The target was the DUF3558 domain-containing protein from Mycobacterium.

Target sequence: MATGKDPQQADCTWQNTATEESVSLTISNPGTALNNKLPAPSFPDTSRPGPDGMRYLGGGEVEFAAGNRVNTVQVAVLRLSPDDANAAAVKLAREIAPQVPR

Starting antibody Fv, with each chain numbered sequentially: VH: QVQLQQSGPRLVRPSQTLSLTCAISGDSVSNSIFIWNWIRQSPSRGLEWLGYTYYLDRWHNDYAVSVKSRITVNPDTSRNQFTLQLNSVTPEDTALYYCARLRTRRGFDYWGQGTLVTVSS VL: QSALTQPASVSGSPGQSITISCTGTSSDVSDLNYASWYQQHPDKAPKVLLYYATIRASGVSSRFSGSKSGNTASLTISGLQAEDQADYHCSSEVKDKGMVFGGGTKLTVL

Co-folded model of the target and the binder:
């Protein structure tokens, strides 16, 4: 997992350089999602509701609350349909959520 | 790398229509994660959001109340650009006009270079 | 008058910390969950610093931090440097009005 410039915030990307397909994870700063709930949707809002209080942001990206933080995972795999990319992102978000530190 | 390149006239007479274009490179105006906005800046009012267009299953638009009766923002997918039209301008519409890309949750991450538009006779 | 109020100016010396406030001033202002902060140098377009009131945009120095409490969002710049001299803008969604910007704050580095 590659970290960002702030030790409280982290970014990780797993990339196939031949195809440029990737999976990305962002863990935001502590306290960005109080009570483990994503903040209310903004206006204008291009996201759509997902399972477990998550939001689909488009492009295979899912926003989820864990560790009282706003986090994202993105599955950017061109061979997957939008629905399959979203399902993969949800599956990864569920696997990662218990590991996100407060 | 995303770039927003603005074009359009810098002088417009009162009562005429102000028209500006924002050409997009490195991204698509129909990319459903992004919202394409016009924002203007003047000494008296600071930064003022004007309106947007974006595509999510269909084209969506909304406009600031202050200009809603006079404004249109249109996408042009064939040229990968979007436009501002502001009708019936007055000298109070004199401002530095920006186009900007918005990602929901992430703020305005890319801005055009700005176009100073003067409305005077 | 904007629905978001910022101080017109603030100043500080190199190495110090300063804080710029952004306060909702009308009954239509939400609780600033999606507040954003922008830095604007003279003759340049604004550059996003923070979103969700507290999350730094990619590539933004950790010297910039944000917080919120109720109807007030705050931007703090620590370790003040000469290049921090700029205008700073907050923005948020306001119900039925769309995106609104504060009046802006001119930061002078002495």
């Amino acid at each position: 997992m590659a970290t960002g410039k702030d030790p409280q915030q982290a970014d990780c990307t797993w990339q196939n350089t031949a195809t440029e397909e990737s999976v990305s994870l962002t863990i935001s700063n502590p306290g960005t999602a109080l009570n483990n709930k994503l903040p209310a949707p903004s206006f204008p809002d291009t996201s759509r509701p997902g399972p477990d209080g998550m939001r689909y942001l488009g492009g295979g990206e899912v926003e989820f609350a864990a560790g009282n933080r706003v986090n994202t995972v993105q599955v950017a795999v061109l061979r997957l349909s939008p629905d399959d990319a979203n399902a993969a992102a949800v599956k990864l978000a569920r696997e990662i959520a218990p590991q996100v530190p407060r | 790398q995303v770039q927003l390149q603005q074009s359009g006239p810098r002088l417009v007479r009162p009562s005429q229509t102000l028209s500006l274009t924002c050409a997009i490179s490195g991204d698509s105006v129909s990319n459903s994660i992004f919202i394409w906005n016009w924002i203007r800046q003047s000494p008296s009012r600071g930064l003022e959001w004007l309106g947007y267009t974006y595509y999510l299953d269909r084209w969506h638009n909304d406009y600031a109340v202050s200009v809603k009766s006079r404004i249109t923002v249109n996408p042009d997918t064939s040229r990968n650009q979007f436009t501002l039209q502001l009708n019936s301008v007055t000298p109070e519409d004199t401002a530095l006009y920006y186009c900007a890309r918005l990602r929901t949750r992430r703020g305005f991450d890319y801005w055009g270079q700005g176009t100073l538009v003067t409305v005077s006779s | 008058q904007s629905a978001l109020t910022q101080p017109a100016s603030v100043s500080g010396s190199p190495g110090q910390s300063i804080t710029i406030s952004c306060t909702g001033t009308s009954s239509d202002v939400s609780d600033l969950n999606y507040a954003s902060w922008y830095q604007q140098h003279p003759d340049k377009a604004p550059k996003v610093l923070l979103y969700y009131a507290t999350i730094r945009a990619s590539g933004v120095s950790s010297r910039f931090s944000g917080s919120k409490s109720g109807n007030t969002a705050s931007l703090t710049i620590s370790g003040l440097q000469a290049e921090d001299q700029a205008d700073y803008h907050c923005s948020s969604e306001v119900k039925d009005k769309g995106m609104v910007f504060g009046g802006g704050t001119k930061l002078t580095v002495l």

All structures and binding effects described here were predicted by computation, and none was measured.

The first variant combined heavy I35M with light R56H and was a poorer predicted binder than the starting design. Heavy Ile35, in CDR-H1, had rested against target Pro44 and Thr46, while light Arg56, in CDR-L2, had only grazed target Gln9 and Asn29. The variant could not be placed reliably on the target, so its contacts were unknown, and neither substitution could be blamed alone.

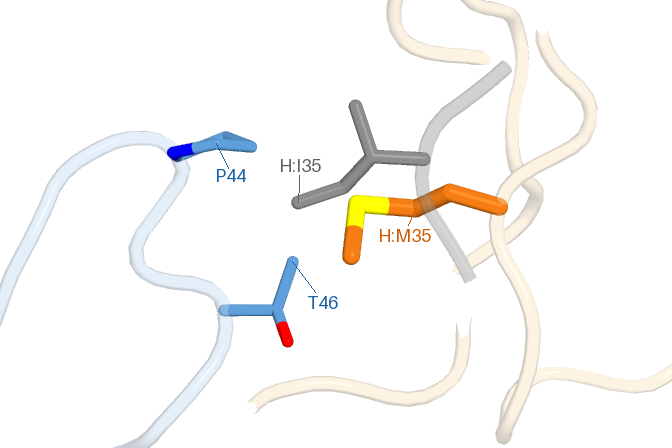
Heavy I35M beside target Pro44 and Thr46, with the old side chain in gray, the new one in orange and target residues in blue. These views use one predicted model apiece and draw its polar contacts as dashes; a bond that most other predictions lack is treated as absent in the text.

Heavy I35W, made alone, was predicted to destabilize the complex. Again no dependable model emerged. The surface formed by target Pro44 and Thr46 may suit a compact, branched isoleucine better than a bulky indole ring.

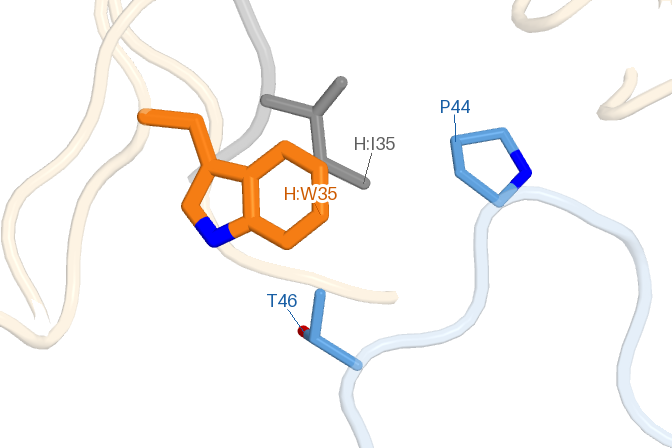
Heavy I35W beside target Pro44 and Thr46.

The calculation disfavored heavy T104K, in CDR-H3. The threonine had formed a hydrogen bond to the backbone of target Pro44. The variant's binding geometry was uncertain, but a long, charged lysine was plausibly hard to accommodate so near the target's main chain.

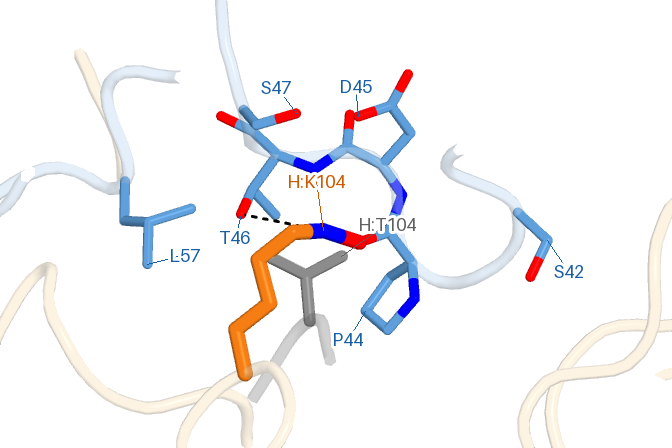
Heavy T104K with target Ser42, Pro44, Asp45 and Thr46.

Pairing heavy S32N with light R56Y left predicted binding about the same. In CDR-H1, heavy Ser32 had brushed target Thr46, and the asparagine found no consistent partner. Light Tyr56 retained only a glancing contact with target Gln9. Both positions appeared peripheral, and the starting design remained the current lead.

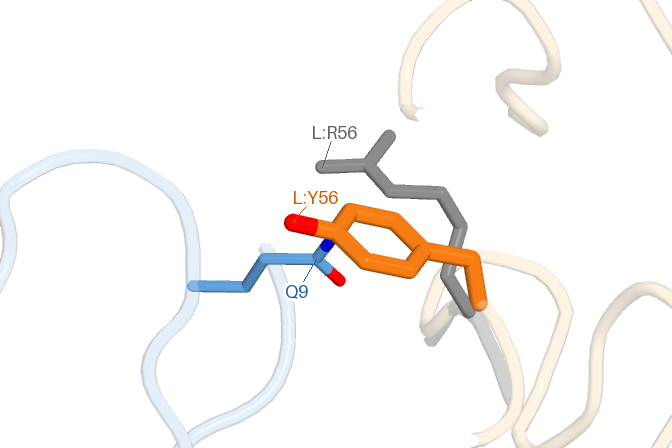
Light R56Y near target Gln9, with the old binder superimposed on the new pose.

With heavy R105N, in CDR-H3, the antibody was predicted to bind far more tightly. The arginine had formed salt bridges with target Asp45 and Glu63 and a hydrogen bond with target Ser47, but it also lay against the positively charged target Arg55. The asparagine instead packed against target Pro41 and hydrogen-bonded to target Glu63 and to both the backbone and side chain of target Ser42. Elsewhere, heavy Thr104 gained a hydrogen bond to target Thr46 and light Arg56 settled against target Gln9, although light Glu93 lost its packing with target Phe43. Relief of charge repulsion, together with the new hydrogen bonds, probably outweighed the lost salt bridges. This variant became the current lead.

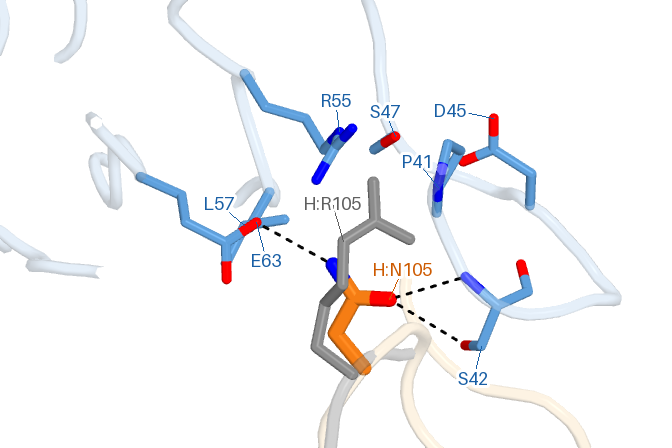
Heavy R105N among target Pro41, Ser42, Asp45, Arg55 and Glu63.

Light N33V, in CDR-L1, was predicted to stabilize the complex. The asparagine had scarcely reached target Pro39, whereas valine packed against it, and light Thr54 gained packing with target Asn29. A proline ring offers mostly hydrocarbon surface, which likely suited the nonpolar replacement. The substitution was carried forward.

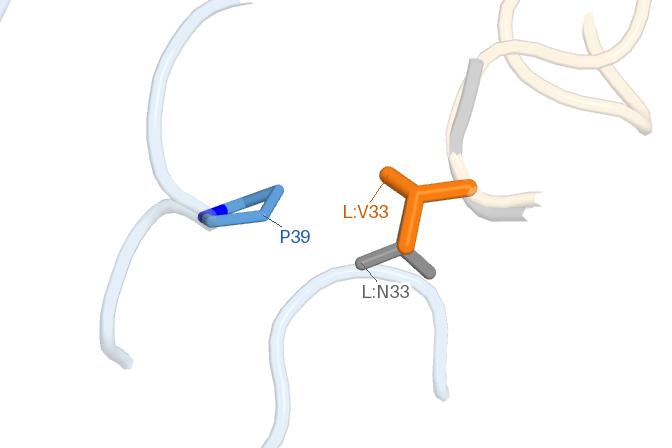
Light N33V beside target Pro39.

Heavy T104N made no appreciable difference to the prediction. Threonine had hydrogen-bonded to the backbones of target Pro44 and Thr46 and to the latter's side chain, while resting on target Asp45. Asparagine bonded to target Ser42 instead. A backbone hydrogen bond from heavy Ile33 to target Thr46 and a salt bridge from heavy Arg106 to target Glu63 also disappeared. The contacts did not explain why these losses cost so little, and the current lead was retained.

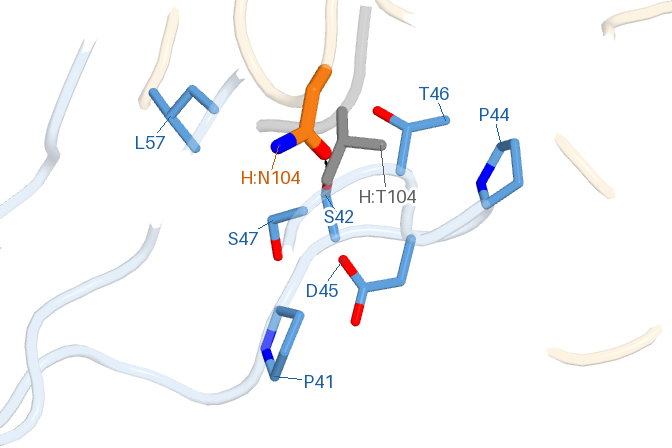
Heavy T104N with target Ser42, Pro44, Asp45 and Thr46.

The variant carrying light I55V, in CDR-L2, was inferior by the score. Both side chains lay against target Ser28, so the contacts offered no clear reason. Valine is one carbon smaller and may have filled the space less completely.

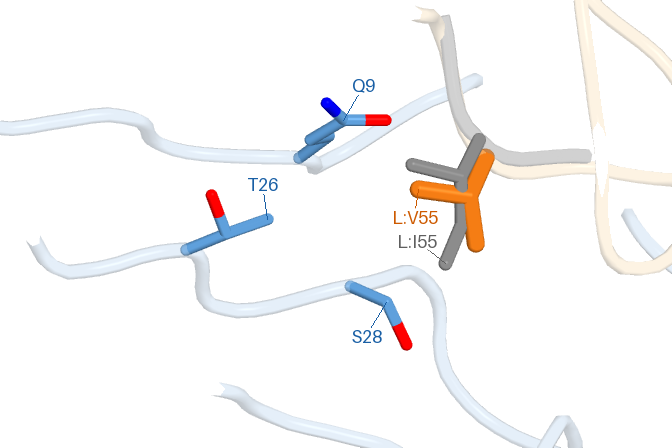
Light I55V near target Gln9, Thr26 and Ser28.

Heavy N105K and light I55W together gave a far poorer predicted binder. Lysine formed a salt bridge with target Glu63, but gave up the hydrogen bonds to target Ser42 and put a positive charge back beside target Arg55. Heavy Arg106 also lost its salt bridge to target Glu63. The tryptophan spread across target Thr26, Ser28, Val70 and Thr72 and hydrogen-bonded to that serine. Renewed repulsion would agree with the earlier arginine result, although a cost from the tryptophan could not be excluded.

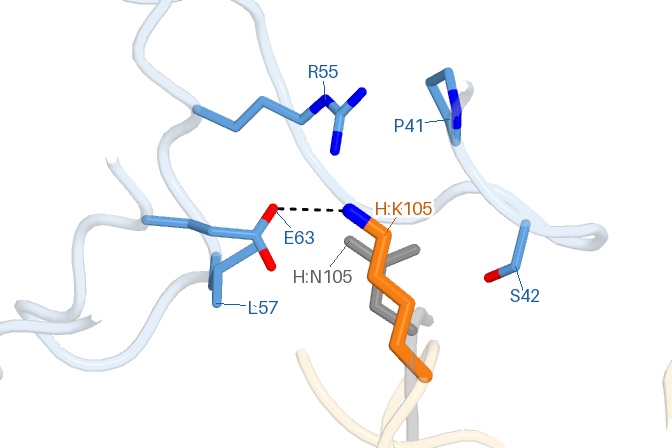
Heavy N105K among target Pro41, Ser42, Arg55 and Glu63.

The combination of heavy I33R, in CDR-H1, and light T54D, in CDR-L2, was predicted to bind more weakly. The arginine kept isoleucine's packing against target Gly58, extended to target Gly59 and formed a salt bridge with target Glu61, but lacked the backbone hydrogen bond to target Thr46. The aspartate preserved threonine's contacts with target Asn29. Although light Tyr34 gained a hydrogen bond to the backbone of target Pro39, heavy Arg103 lost those to the backbones of target Leu57 and Gly58, and heavy Asn105 lost its bond to target Glu63. The new salt bridge may have disturbed its neighbours, but the two substitutions were not tested separately.

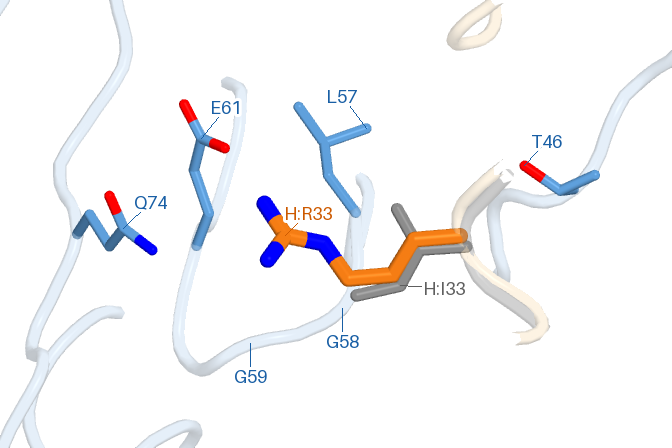
Heavy I33R with target Thr46, Gly58, Gly59 and Glu61.

Light V33I was neither favored nor disfavored by the calculation. Isoleucine lay against target Pro39 as valine had, suggesting that the smaller residue already covered the useful surface. Valine was kept.

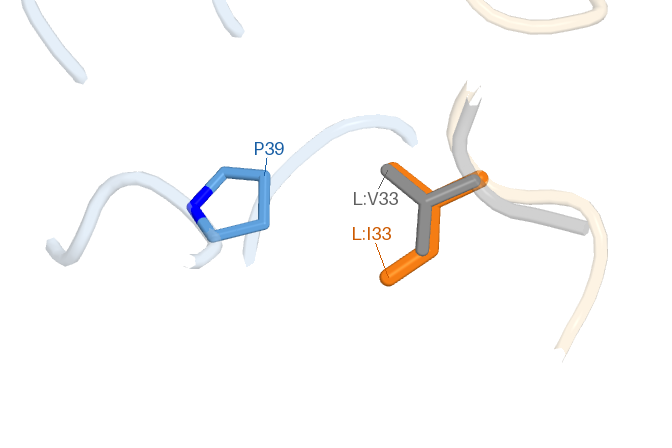
Light V33I beside target Pro39.

Two CDR-H3 substitutions, heavy T104A and heavy R106I, were together predicted to destabilize the complex greatly. Alanine lost threonine's hydrogen bonds and only skimmed target Ser42, Pro44 and Thr46. Isoleucine made no lasting contact where arginine had formed salt bridges with target Glu61 and Glu63. Removing the partner of these acidic residues was a plausible cause, though the alanine may have contributed.

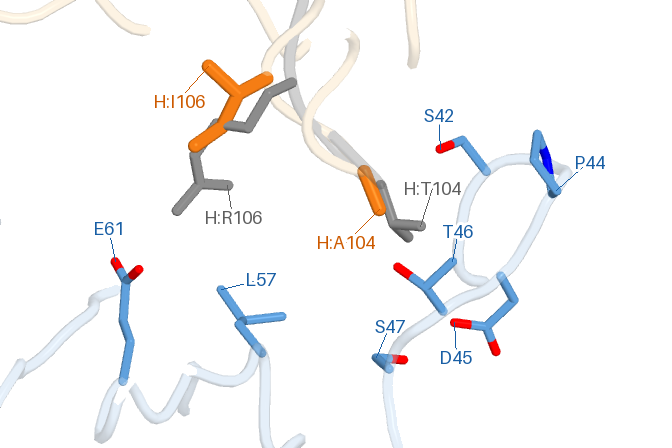
Heavy T104A and R106I with target Ser42, Pro44, Thr46 and Glu61.

Heavy T104N, now paired with light M99F in CDR-L3, was superior by the score. The methionine had made no regular contact, whereas phenylalanine packed against target Phe43, which heavy Tyr52 now also reached. Heavy Asn104 hydrogen-bonded to target Ser42 and Thr46. Backbone-mediated bonds were lost between heavy Ile33 and target Thr46, and between heavy Arg103 and target Leu57 and Gly58. Because T104N alone had been neutral in the same background, the gain probably came from the aromatic packing introduced by M99F, perhaps in cooperation with the asparagine. Both substitutions entered the current lead.

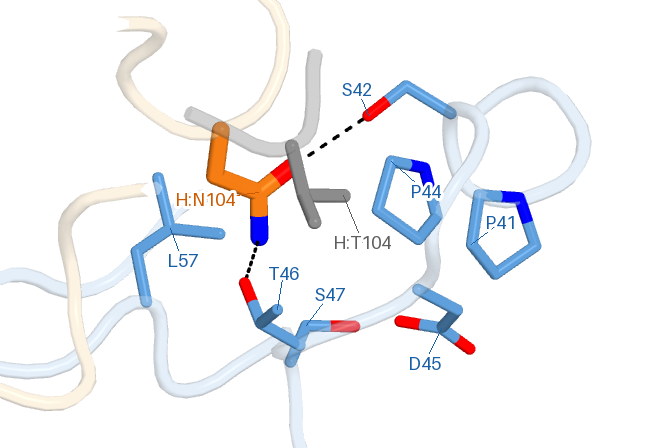
Heavy T104N among target Pro41, Ser42, Pro44 and Thr46.

Predicted binding was essentially unchanged by heavy N104S. Serine gave up the hydrogen bonds to target Ser42 and Thr46 and made only faint contact with that loop, implying that those bonds contributed little net stability. Asparagine stayed in place.

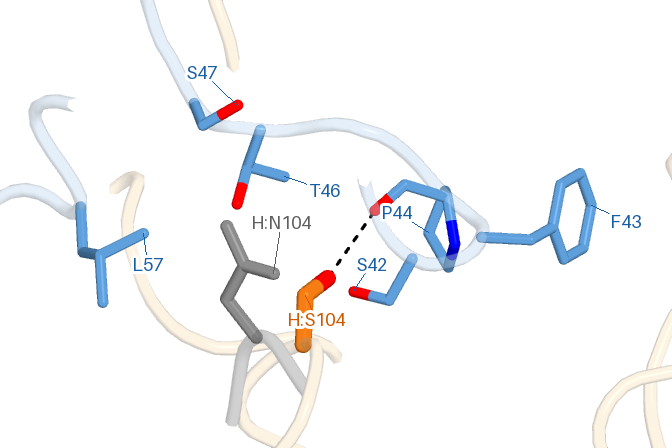
Heavy N104S with target Ser42, Pro44 and Thr46.

Light I55T with light G98M was disfavored by the calculation. Threonine lost isoleucine's packing against target Ser28, while the methionine, in CDR-L3, merely grazed target Phe43 as glycine had. Light Lys97 gained packing with target Phe43, and heavy Leu56 lost its contact with target Thr46. A penalty for shrinking light Ile55 would match the valine result, but the loss of a flexible glycine might also have mattered.

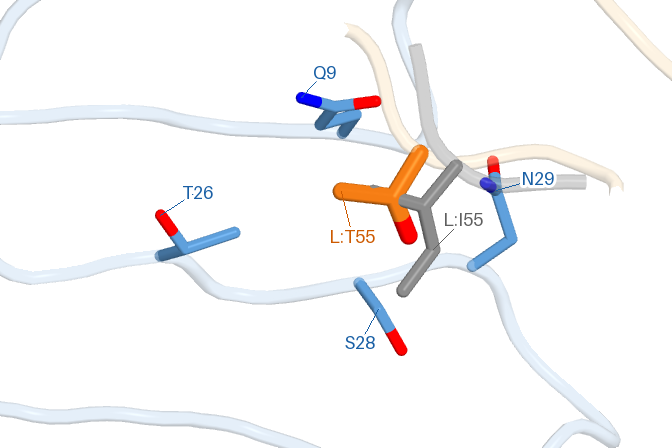
Light I55T near target Gln9, Thr26, Ser28 and Asn29.

Heavy R103K, in CDR-H3, was predicted to bind about as tightly as the current lead and was not adopted. Lysine preserved the salt bridge to target Glu61, so either positive side chain seemed adequate. Light Ile55 gained packing with target Gln9 while light Phe99 lost its packing with target Phe43, a reason not to lean too heavily on any single modelled contact.

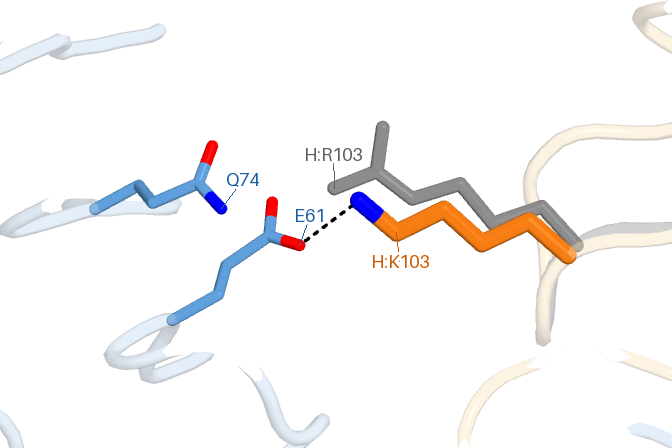
Heavy R103K with target Glu61 and Gln74.

The best design overall carried heavy T104N and R105N with light N33V and M99F, and it was a far better predicted binder than the starting antibody, with a confidently modelled interface.

Final sequence: VH: QVQLQQSGPRLVRPSQTLSLTCAISGDSVSNSIFIWNWIRQSPSRGLEWLGYTYYLDRWHNDYAVSVKSRITVNPDTSRNQFTLQLNSVTPEDTALYYCARLRNNRGFDYWGQGTLVTVSS VL: QSALTQPASVSGSPGQSITISCTGTSSDVSDLVYASWYQQHPDKAPKVLLYYATIRASGVSSRFSGSKSGNTASLTISGLQAEDQADYHCSSEVKDKGFVFGGGTKLTVL

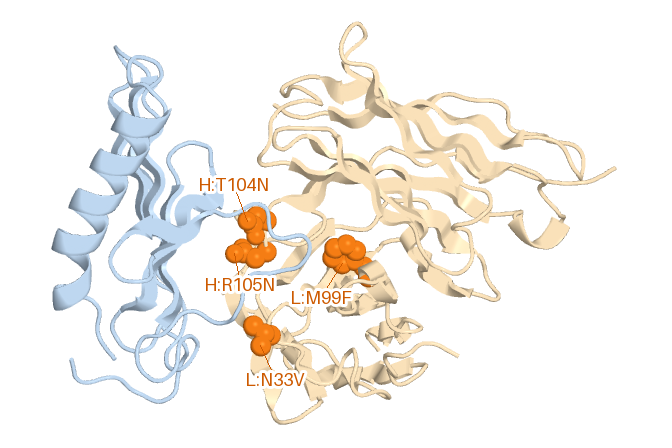
The final complex, with the target in pale blue, the binder in pale orange and the side chains changed from the start as orange spheres.

Taken together, the predictions favored a binder that surrounded the target loop from Pro39 to Thr46 with nonpolar and aromatic side chains. Valine or isoleucine at light position 33 covered target Pro39, with light Tyr34 and Tyr52 alongside. Light Phe99 and heavy Tyr52 met target Phe43, and heavy Ile35 and Tyr54 lay against target Pro44 and Thr46. In CDR-H3, the calculations preferred a neutral asparagine at heavy position 105, hydrogen-bonded to target Ser42 and Glu63, and accepted threonine, asparagine or serine at heavy position 104. Positive residues at heavy positions 103 and 106 complemented target Glu61.

The same predictions argued against a positive charge at heavy position 105, next to target Arg55, and against lysine at heavy position 104, tryptophan in place of heavy Ile35, or a smaller residue in place of light Ile55. Less certainly, because the evidence came from paired substitutions, they also discouraged removing heavy Arg106 or adding an arginine at heavy position 33.